# Fitting a helical minibinder to a STAS/SEC14 domain-containing protein

A binding site that mixes hydrophobic side chains, polar loops and charges of both signs poses a chemical problem: a binder must cover the nonpolar surface without stranding polar groups away from water. Here the site belongs to a STAS/SEC14 domain-containing protein from Sphingomonadaceae, and the binder has 63 residues.

Target sequence: MDACFDIAPDPPRRLMRVCLSGFFESEDVRAFAAQYRERLQDLGGAGHLTLVDIRTMKIQAQEIVAAFSGFMAAPDVRSRKLAFVCASTLARLQAQRLTDREEVRFFDDAASAEAWLTA

Starting binder: NPPTKRERAFYESELRNAKAIMRGLEAALDAAQKSGDAGRADIIEKILEVHYVLVGELLELMQ

This is the structural model for those sequences.
């Protein structure tokens, strides 16, 4: 399953909606990172809100997880709050390795995630 | 907090699904090795390694 990602900014809410699917390779992470940075300009830069839907994302190799983690930790893209939408425990356990910051939460559905992000 | 009976049943279902995925990956690894596709074999081995680690963590949640 090839990697697929979608990045949809919501400027009024300073919210970035992200969907990740499939298996990522290093090139896919670089492409995602570049697109994310471009779209973040629509939100006025870091300190925004991010929702990441990984319900259709496969379990990734550790170096791919590390690449995502390094990107997400960069000050120029750091969200004020970050919500993950997960369908499985294994996906949640892997996603917990992406960050150990305080304002990260995991949800079963997008509505619950957005409610927490905007509270 | 230890899992409830319902949570344990859910984790057991997830464990069965993970084992099925891992069996599929093991078959794909064997095929890649037999065809000499070292790049594909390396990727699959790394994904399997992560599955083994995550299954161990899932088993800890079930205790």
């Amino acid at each position: 399953m090839d990697a697929c990602f979608d990045i949809a900014p919501d400027p009024p809410r300073r919210l970035m909606r992200v969907c990740l699917s499939g298996f990522f390779e290093s090139e896919d992470v670089r492409a995602f990172a570049a697109q994310y940075r471009e779209r973040l300009q629509d939100l006025g830069g870091a300190g925004h809100l991010t929702l990441v839907d990984i319900r259709t994302m496969k379990i990734q190799a550790q170096e791919i997880v590390a690449a995502f983690s390094g990107f997400m930790a960069a000050p120029d893209v750091r969200s004020r709050k970050l919500a993950f939408v997960c369908a499985s425990t294994l996906a949640r356990l892997q996603a917990q390795r992406l960050t150990d910051r305080e304002e990260v939460r995991f949800f079963d559905d997008a509505a619950s995630a957005e409610a927490w992000l905007t509270a | 907090n230890p899992p409830t009976k319902r949570e344990r049943a859910f984790y057991e279902s997830e464990l069965r699904n993970a084992k099925a995925i891992m069996r599929g990956l093991e078959a794909a690894l064997d095929a890649a090795q037999k065809s000499g596709d070292a790049g594909r074999a390396d990727i699959i081995e790394k994904i399997l390694e992560v599955h083994y680690v995550l299954v161990g963590e899932l088993l800890e949640l079930m205790q």

All structures and binding outcomes here are computed predictions, not laboratory measurements. Each round compares a variant of the binder with the reference, the best design so far.

## Round 1: V50Q

V50Q is predicted to be severely damaging. Binder Val50, on helix 2, rests against target Ile59, Ala61 and Gln62, whereas the glutamine variant cannot be placed reliably. A longer, polar side chain probably fits this space poorly.

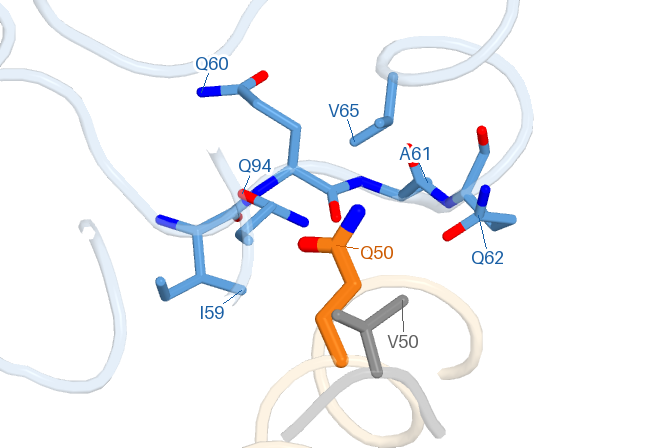
V50Q overlaid on the reference pose, with the old side chain gray, the new one orange, and target residues including Ile59, Ala61 and Gln62 blue. Only one of the repeated predictions is pictured each time, with dashes for its possible hydrogen bonds; the description keeps to bonds found in a majority of the models.

## Round 2: E14Y

The prediction for E14Y is also strongly damaging. Binder Glu14, on helix 1, lies against target Ser88 and Thr89 and hydrogen-bonds to the backbone and side chain of Thr89. With tyrosine, no dependable complex emerges, perhaps because the bulky ring cannot reproduce those bonds.

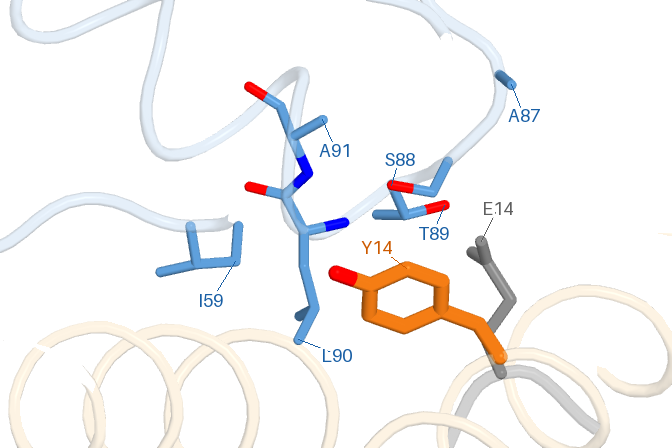
E14Y overlaid on the reference pose near target Ser88, Thr89 and Leu90.

## Round 3: A18Y+I47N+L61A

Together, A18Y+I47N+L61A are predicted to be highly damaging. Binder Ile47 covers target Phe23 and Ala61, while binder Ala18 grazes target Leu90 and binder Leu61 grazes target Thr89 and Leu93. The variant's placement is uncertain. Lost hydrophobic contact or crowding could be responsible, but no single edit can be blamed.

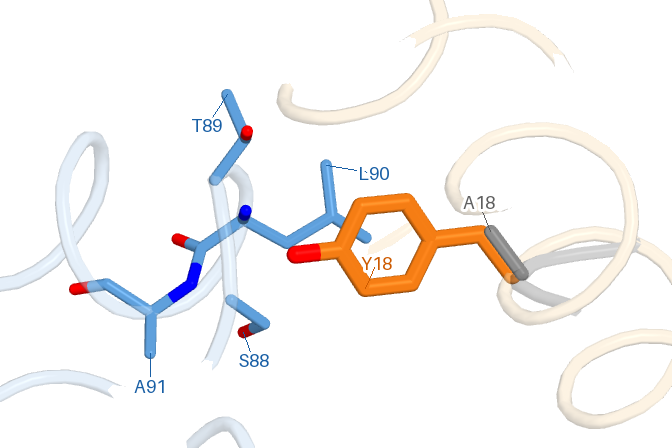
A18Y overlaid on the reference pose beside target Thr89 and Leu90.

## Round 4: I43R

I43R is predicted to be advantageous and enters the reference. On helix 2, binder Ile43 hardly reaches target Glu25, but arginine lies against it and forms a salt bridge. A long, positive side chain plausibly suits this acidic loop residue better than isoleucine does.

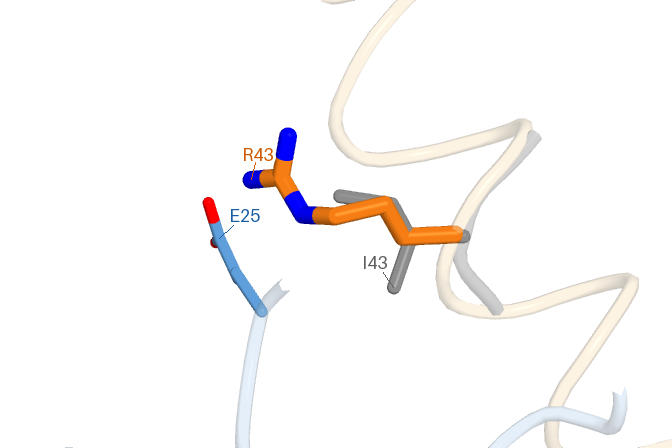
I43R beside target Glu25.

## Round 5: H51Y

H51Y is predicted to be tolerated, with no real change, so the reference stays. Binder His51 on helix 2 contacts target Ile59, and tyrosine reaches target Leu90 as well. The larger ring seems to fit, but the added contact brings no evident benefit.

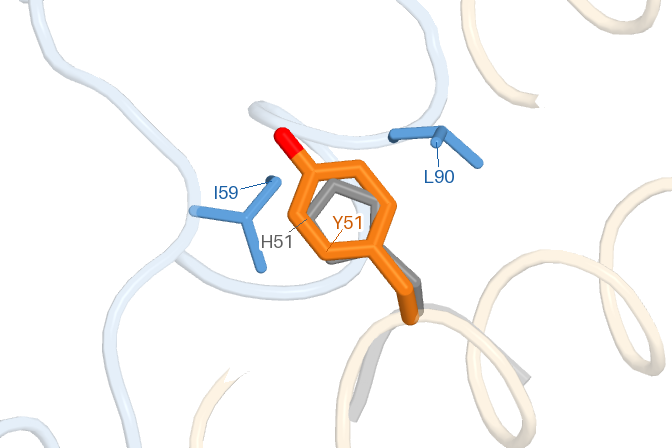
H51Y with target Ile59 and Leu90.

## Round 6: R43L+V53R

R43L+V53R is expected to be severely damaging. Binder Arg43 pairs with target Glu25 and binder Val53 brushes target Arg97, but the variant has no reliable binding mode. Leucine cannot form the salt bridge, and the new arginine may repel target Arg97; these effects cannot be separated.

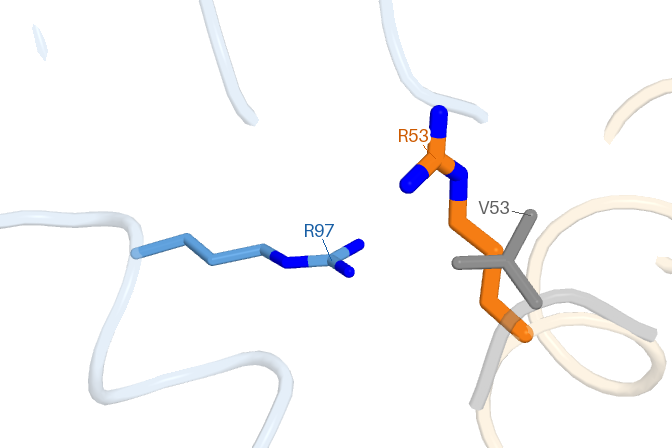
V53R overlaid on the reference pose near target Arg97.

## Round 7: K46M

K46M is predicted to be damaging. In this reference, binder Lys46 on helix 2 only skims target Ala61 and Glu63. Methionine skims Ala61 alone, while elsewhere binder Leu61 gains contact with target Leu93. These small shifts do not explain the loss.

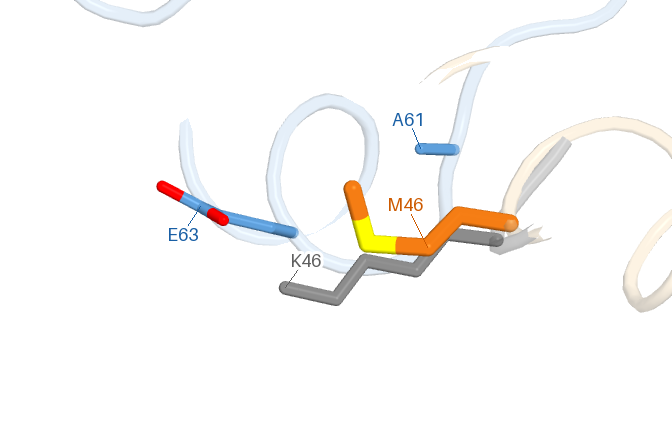
K46M with target Ala61 and Glu63.

## Round 8: F10S+E14H+H51L

A strongly damaging effect is predicted for F10S+E14H+H51L. In the reference, binder Phe10 grazes target Thr89, binder Glu14 hydrogen-bonds to it, and binder His51 meets target Ile59. The variant cannot be positioned with confidence. Round 2 makes the lost carboxylate a suspect, though the other edits may contribute.

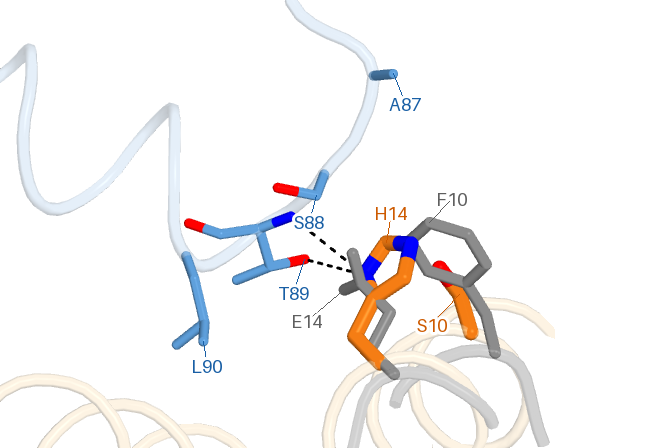
E14H and F10S near target Ser88, Thr89 and Leu90.

## Round 9: E14D

E14D is predicted to be advantageous and is carried forward. Binder Asp14 keeps the hydrogen bonds to target Thr89, though it loses packing against Ser88 in this model, and binder Tyr11 now settles against Thr89 too. The shorter side chain may hold the same carboxylate with less flexibility and let helix 1 sit closer.

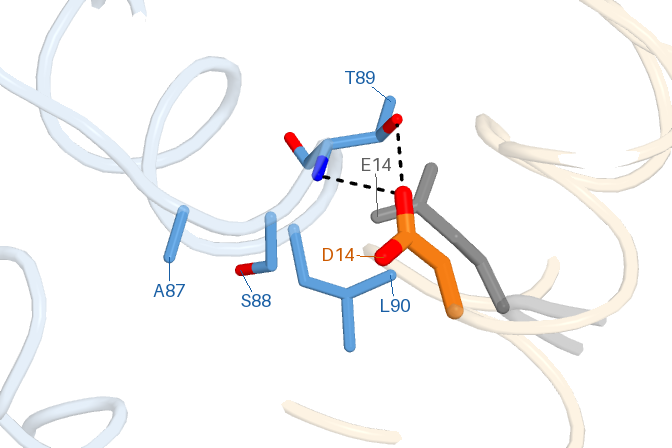
E14D with target Ser88, Thr89 and Leu90.

## Round 10: R6Q+R43V

The pair R6Q+R43V is predicted to be tolerated, level with the reference, and is not kept. Binder position 6 makes no lasting target contact with either side chain, and binder Val43 gives up the salt bridge to target Glu25. Despite round 4, that bridge appears dispensable here, and the contacts do not show why.

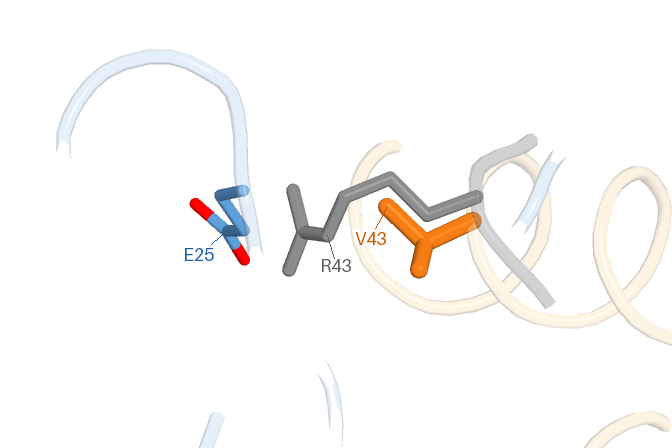
R43V beside target Glu25.

## Round 11: R6V+D14Q+E57R

R6V+D14Q+E57R is predicted to be highly damaging. Binder position 6 stays off the interface, and binder Gln14 retains the hydrogen bonds to target Thr89. Binder Glu57 forms a salt bridge with target Arg97, whereas Arg57 merely brushes it and target Leu93. Charge repulsion is a plausible cause, as is losing the short carboxylate at binder position 14.

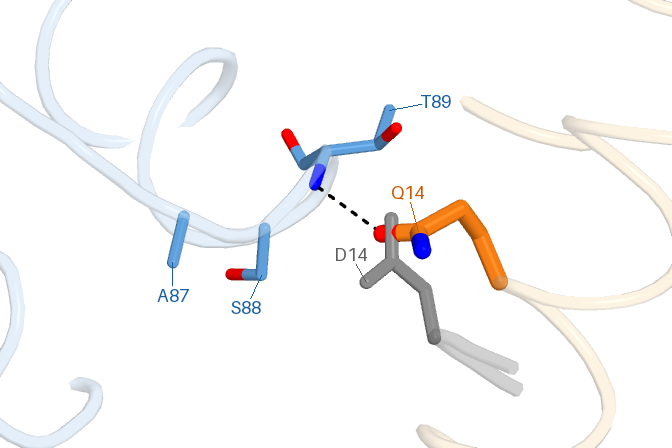
D14Q with target Ala87, Ser88 and Thr89.

## Round 12: I47Y

For I47Y, the computed effect is severely damaging. Like isoleucine, binder Tyr47 lies against target Phe23 and Ala61, but the salt bridge from binder Arg43 to target Glu25 disappears. Given round 10, that loss alone is an unlikely explanation; the ring may be too bulky for helix 2 to seat well.

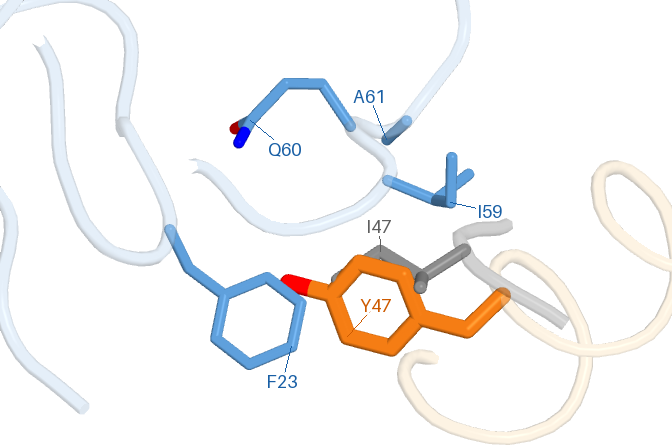
I47Y with target Phe23, Ile59 and Ala61.

## Round 13: F10I+V50A

F10I+V50A is predicted to be advantageous, and both edits join the reference. Binder Ile10 lightly touches target Thr89, where Phe10 has no persistent contact. Binder Ala50 trades valine's firm packing for light contacts with target Ile59 through Gln62 and Gln94. A small residue may ease the fit, consistent with round 1, but neither edit is tested alone.

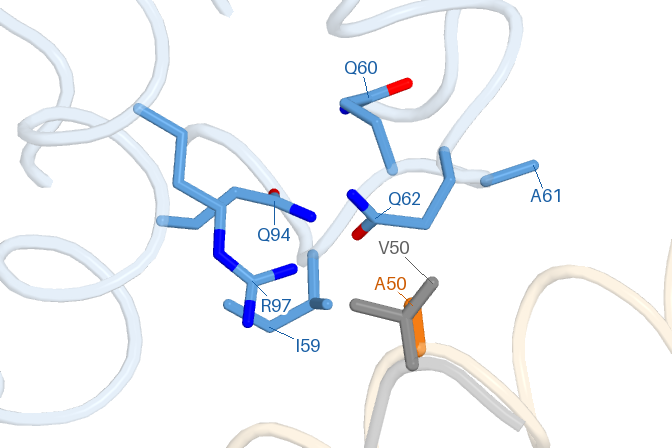
V50A with target Ile59, Ala61, Gln62 and Gln94.

## Round 14: I21E+E26K+L59K

An advantageous effect is predicted for I21E+E26K+L59K, which becomes the reference. None of the replaced residues steadily contacts the target, nor do the new lysines. Binder Glu21 on helix 1 forms a salt bridge with target Lys58, and binder Ala18 now nestles against target Leu90. The charge pair is a likely contributor, although the gain belongs to the whole set.

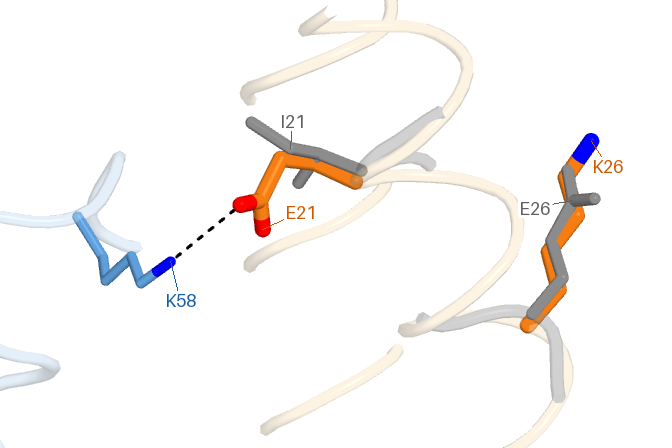
I21E and E26K, shown with target Lys58.

## Round 15: K46L

K46L is predicted to be tolerated, without gain, and is not retained. Binder Lys46 forms a salt bridge with target Glu63 in this reference, while leucine only grazes target Ala61 and Glu63. The charge thus seems optional, leaving the methionine result of round 7 unexplained.

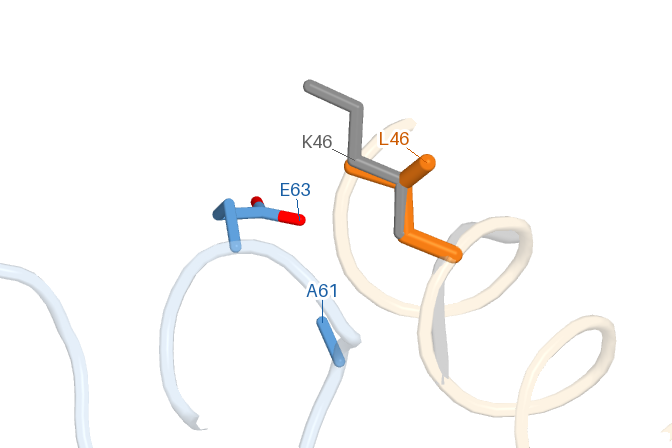
K46L with target Ala61 and Glu63.

## Round 16: Y11Q

Y11Q is expected to be damaging. Binder Tyr11 presses against target Thr89, which glutamine scarcely reaches. The broad ring probably covers the threonine better than a flexible amide can.

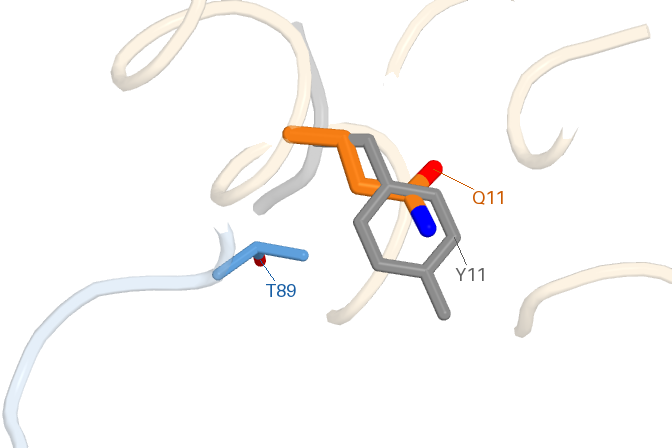
Y11Q beside target Thr89.

## Round 17: V53L

V53L is predicted to be tolerated but neutral, so the reference stands. Binder Leu53 lies against target Arg97, which valine only brushes. As in round 5, more contact need not improve predicted binding.

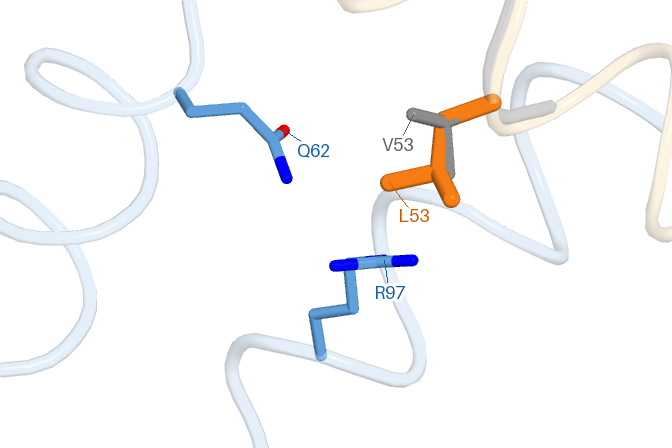
V53L with target Gln62 and Arg97.

## The best design: F10I+E14D+I21E+E26K+I43R+V50A+L59K

The round 14 variant ranks best overall. It is predicted to bind far better than the starting binder, and its interface is modelled with confidence.

Final binder: NPPTKRERAIYESDLRNAKAEMRGLKAALDAAQKSGDAGRADRIEKILEAHYVLVGELKELMQ

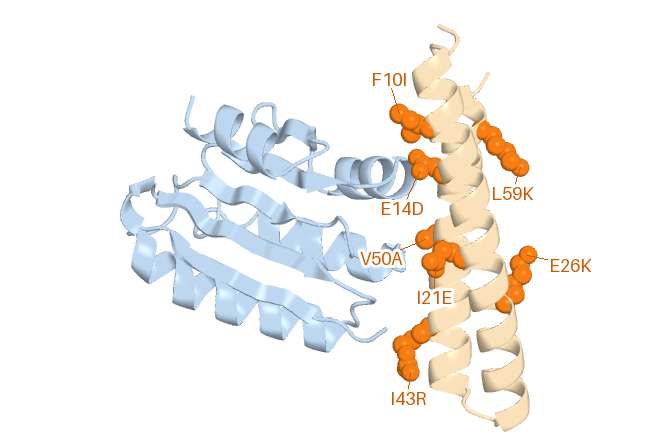
The final complex, with the target pale blue, the binder pale orange and side chains that differ from the start as orange spheres.

## What this target wants from a binder

On binder helix 1, the predictions favor a short carboxylate, Asp14, hydrogen-bonded to target Thr89, with the ring of binder Tyr11 alongside. Binder Ala18 sits against target Leu90, and an acid at binder position 21 can pair with target Lys58.

On binder helix 2, they favor aliphatic Ile47 against target Phe23 and Ala61, and probably a small residue at position 50. Binder His51, or tyrosine, covers target Ile59. Binder Leu54, Leu58 and Leu61 bury the surface around target Leu90 and Leu93, although none is tested alone. Binder Glu57, Arg43 and Lys46 complement target Arg97, Glu25 and Glu63, respectively, with the last two bridges dispensable in some variants.

The predictions argue against tyrosine at binder positions 14 and 47, glutamine at 11 and 50 and, on the weaker evidence of combined edits, positive charge at 53 or 57 facing target Arg97.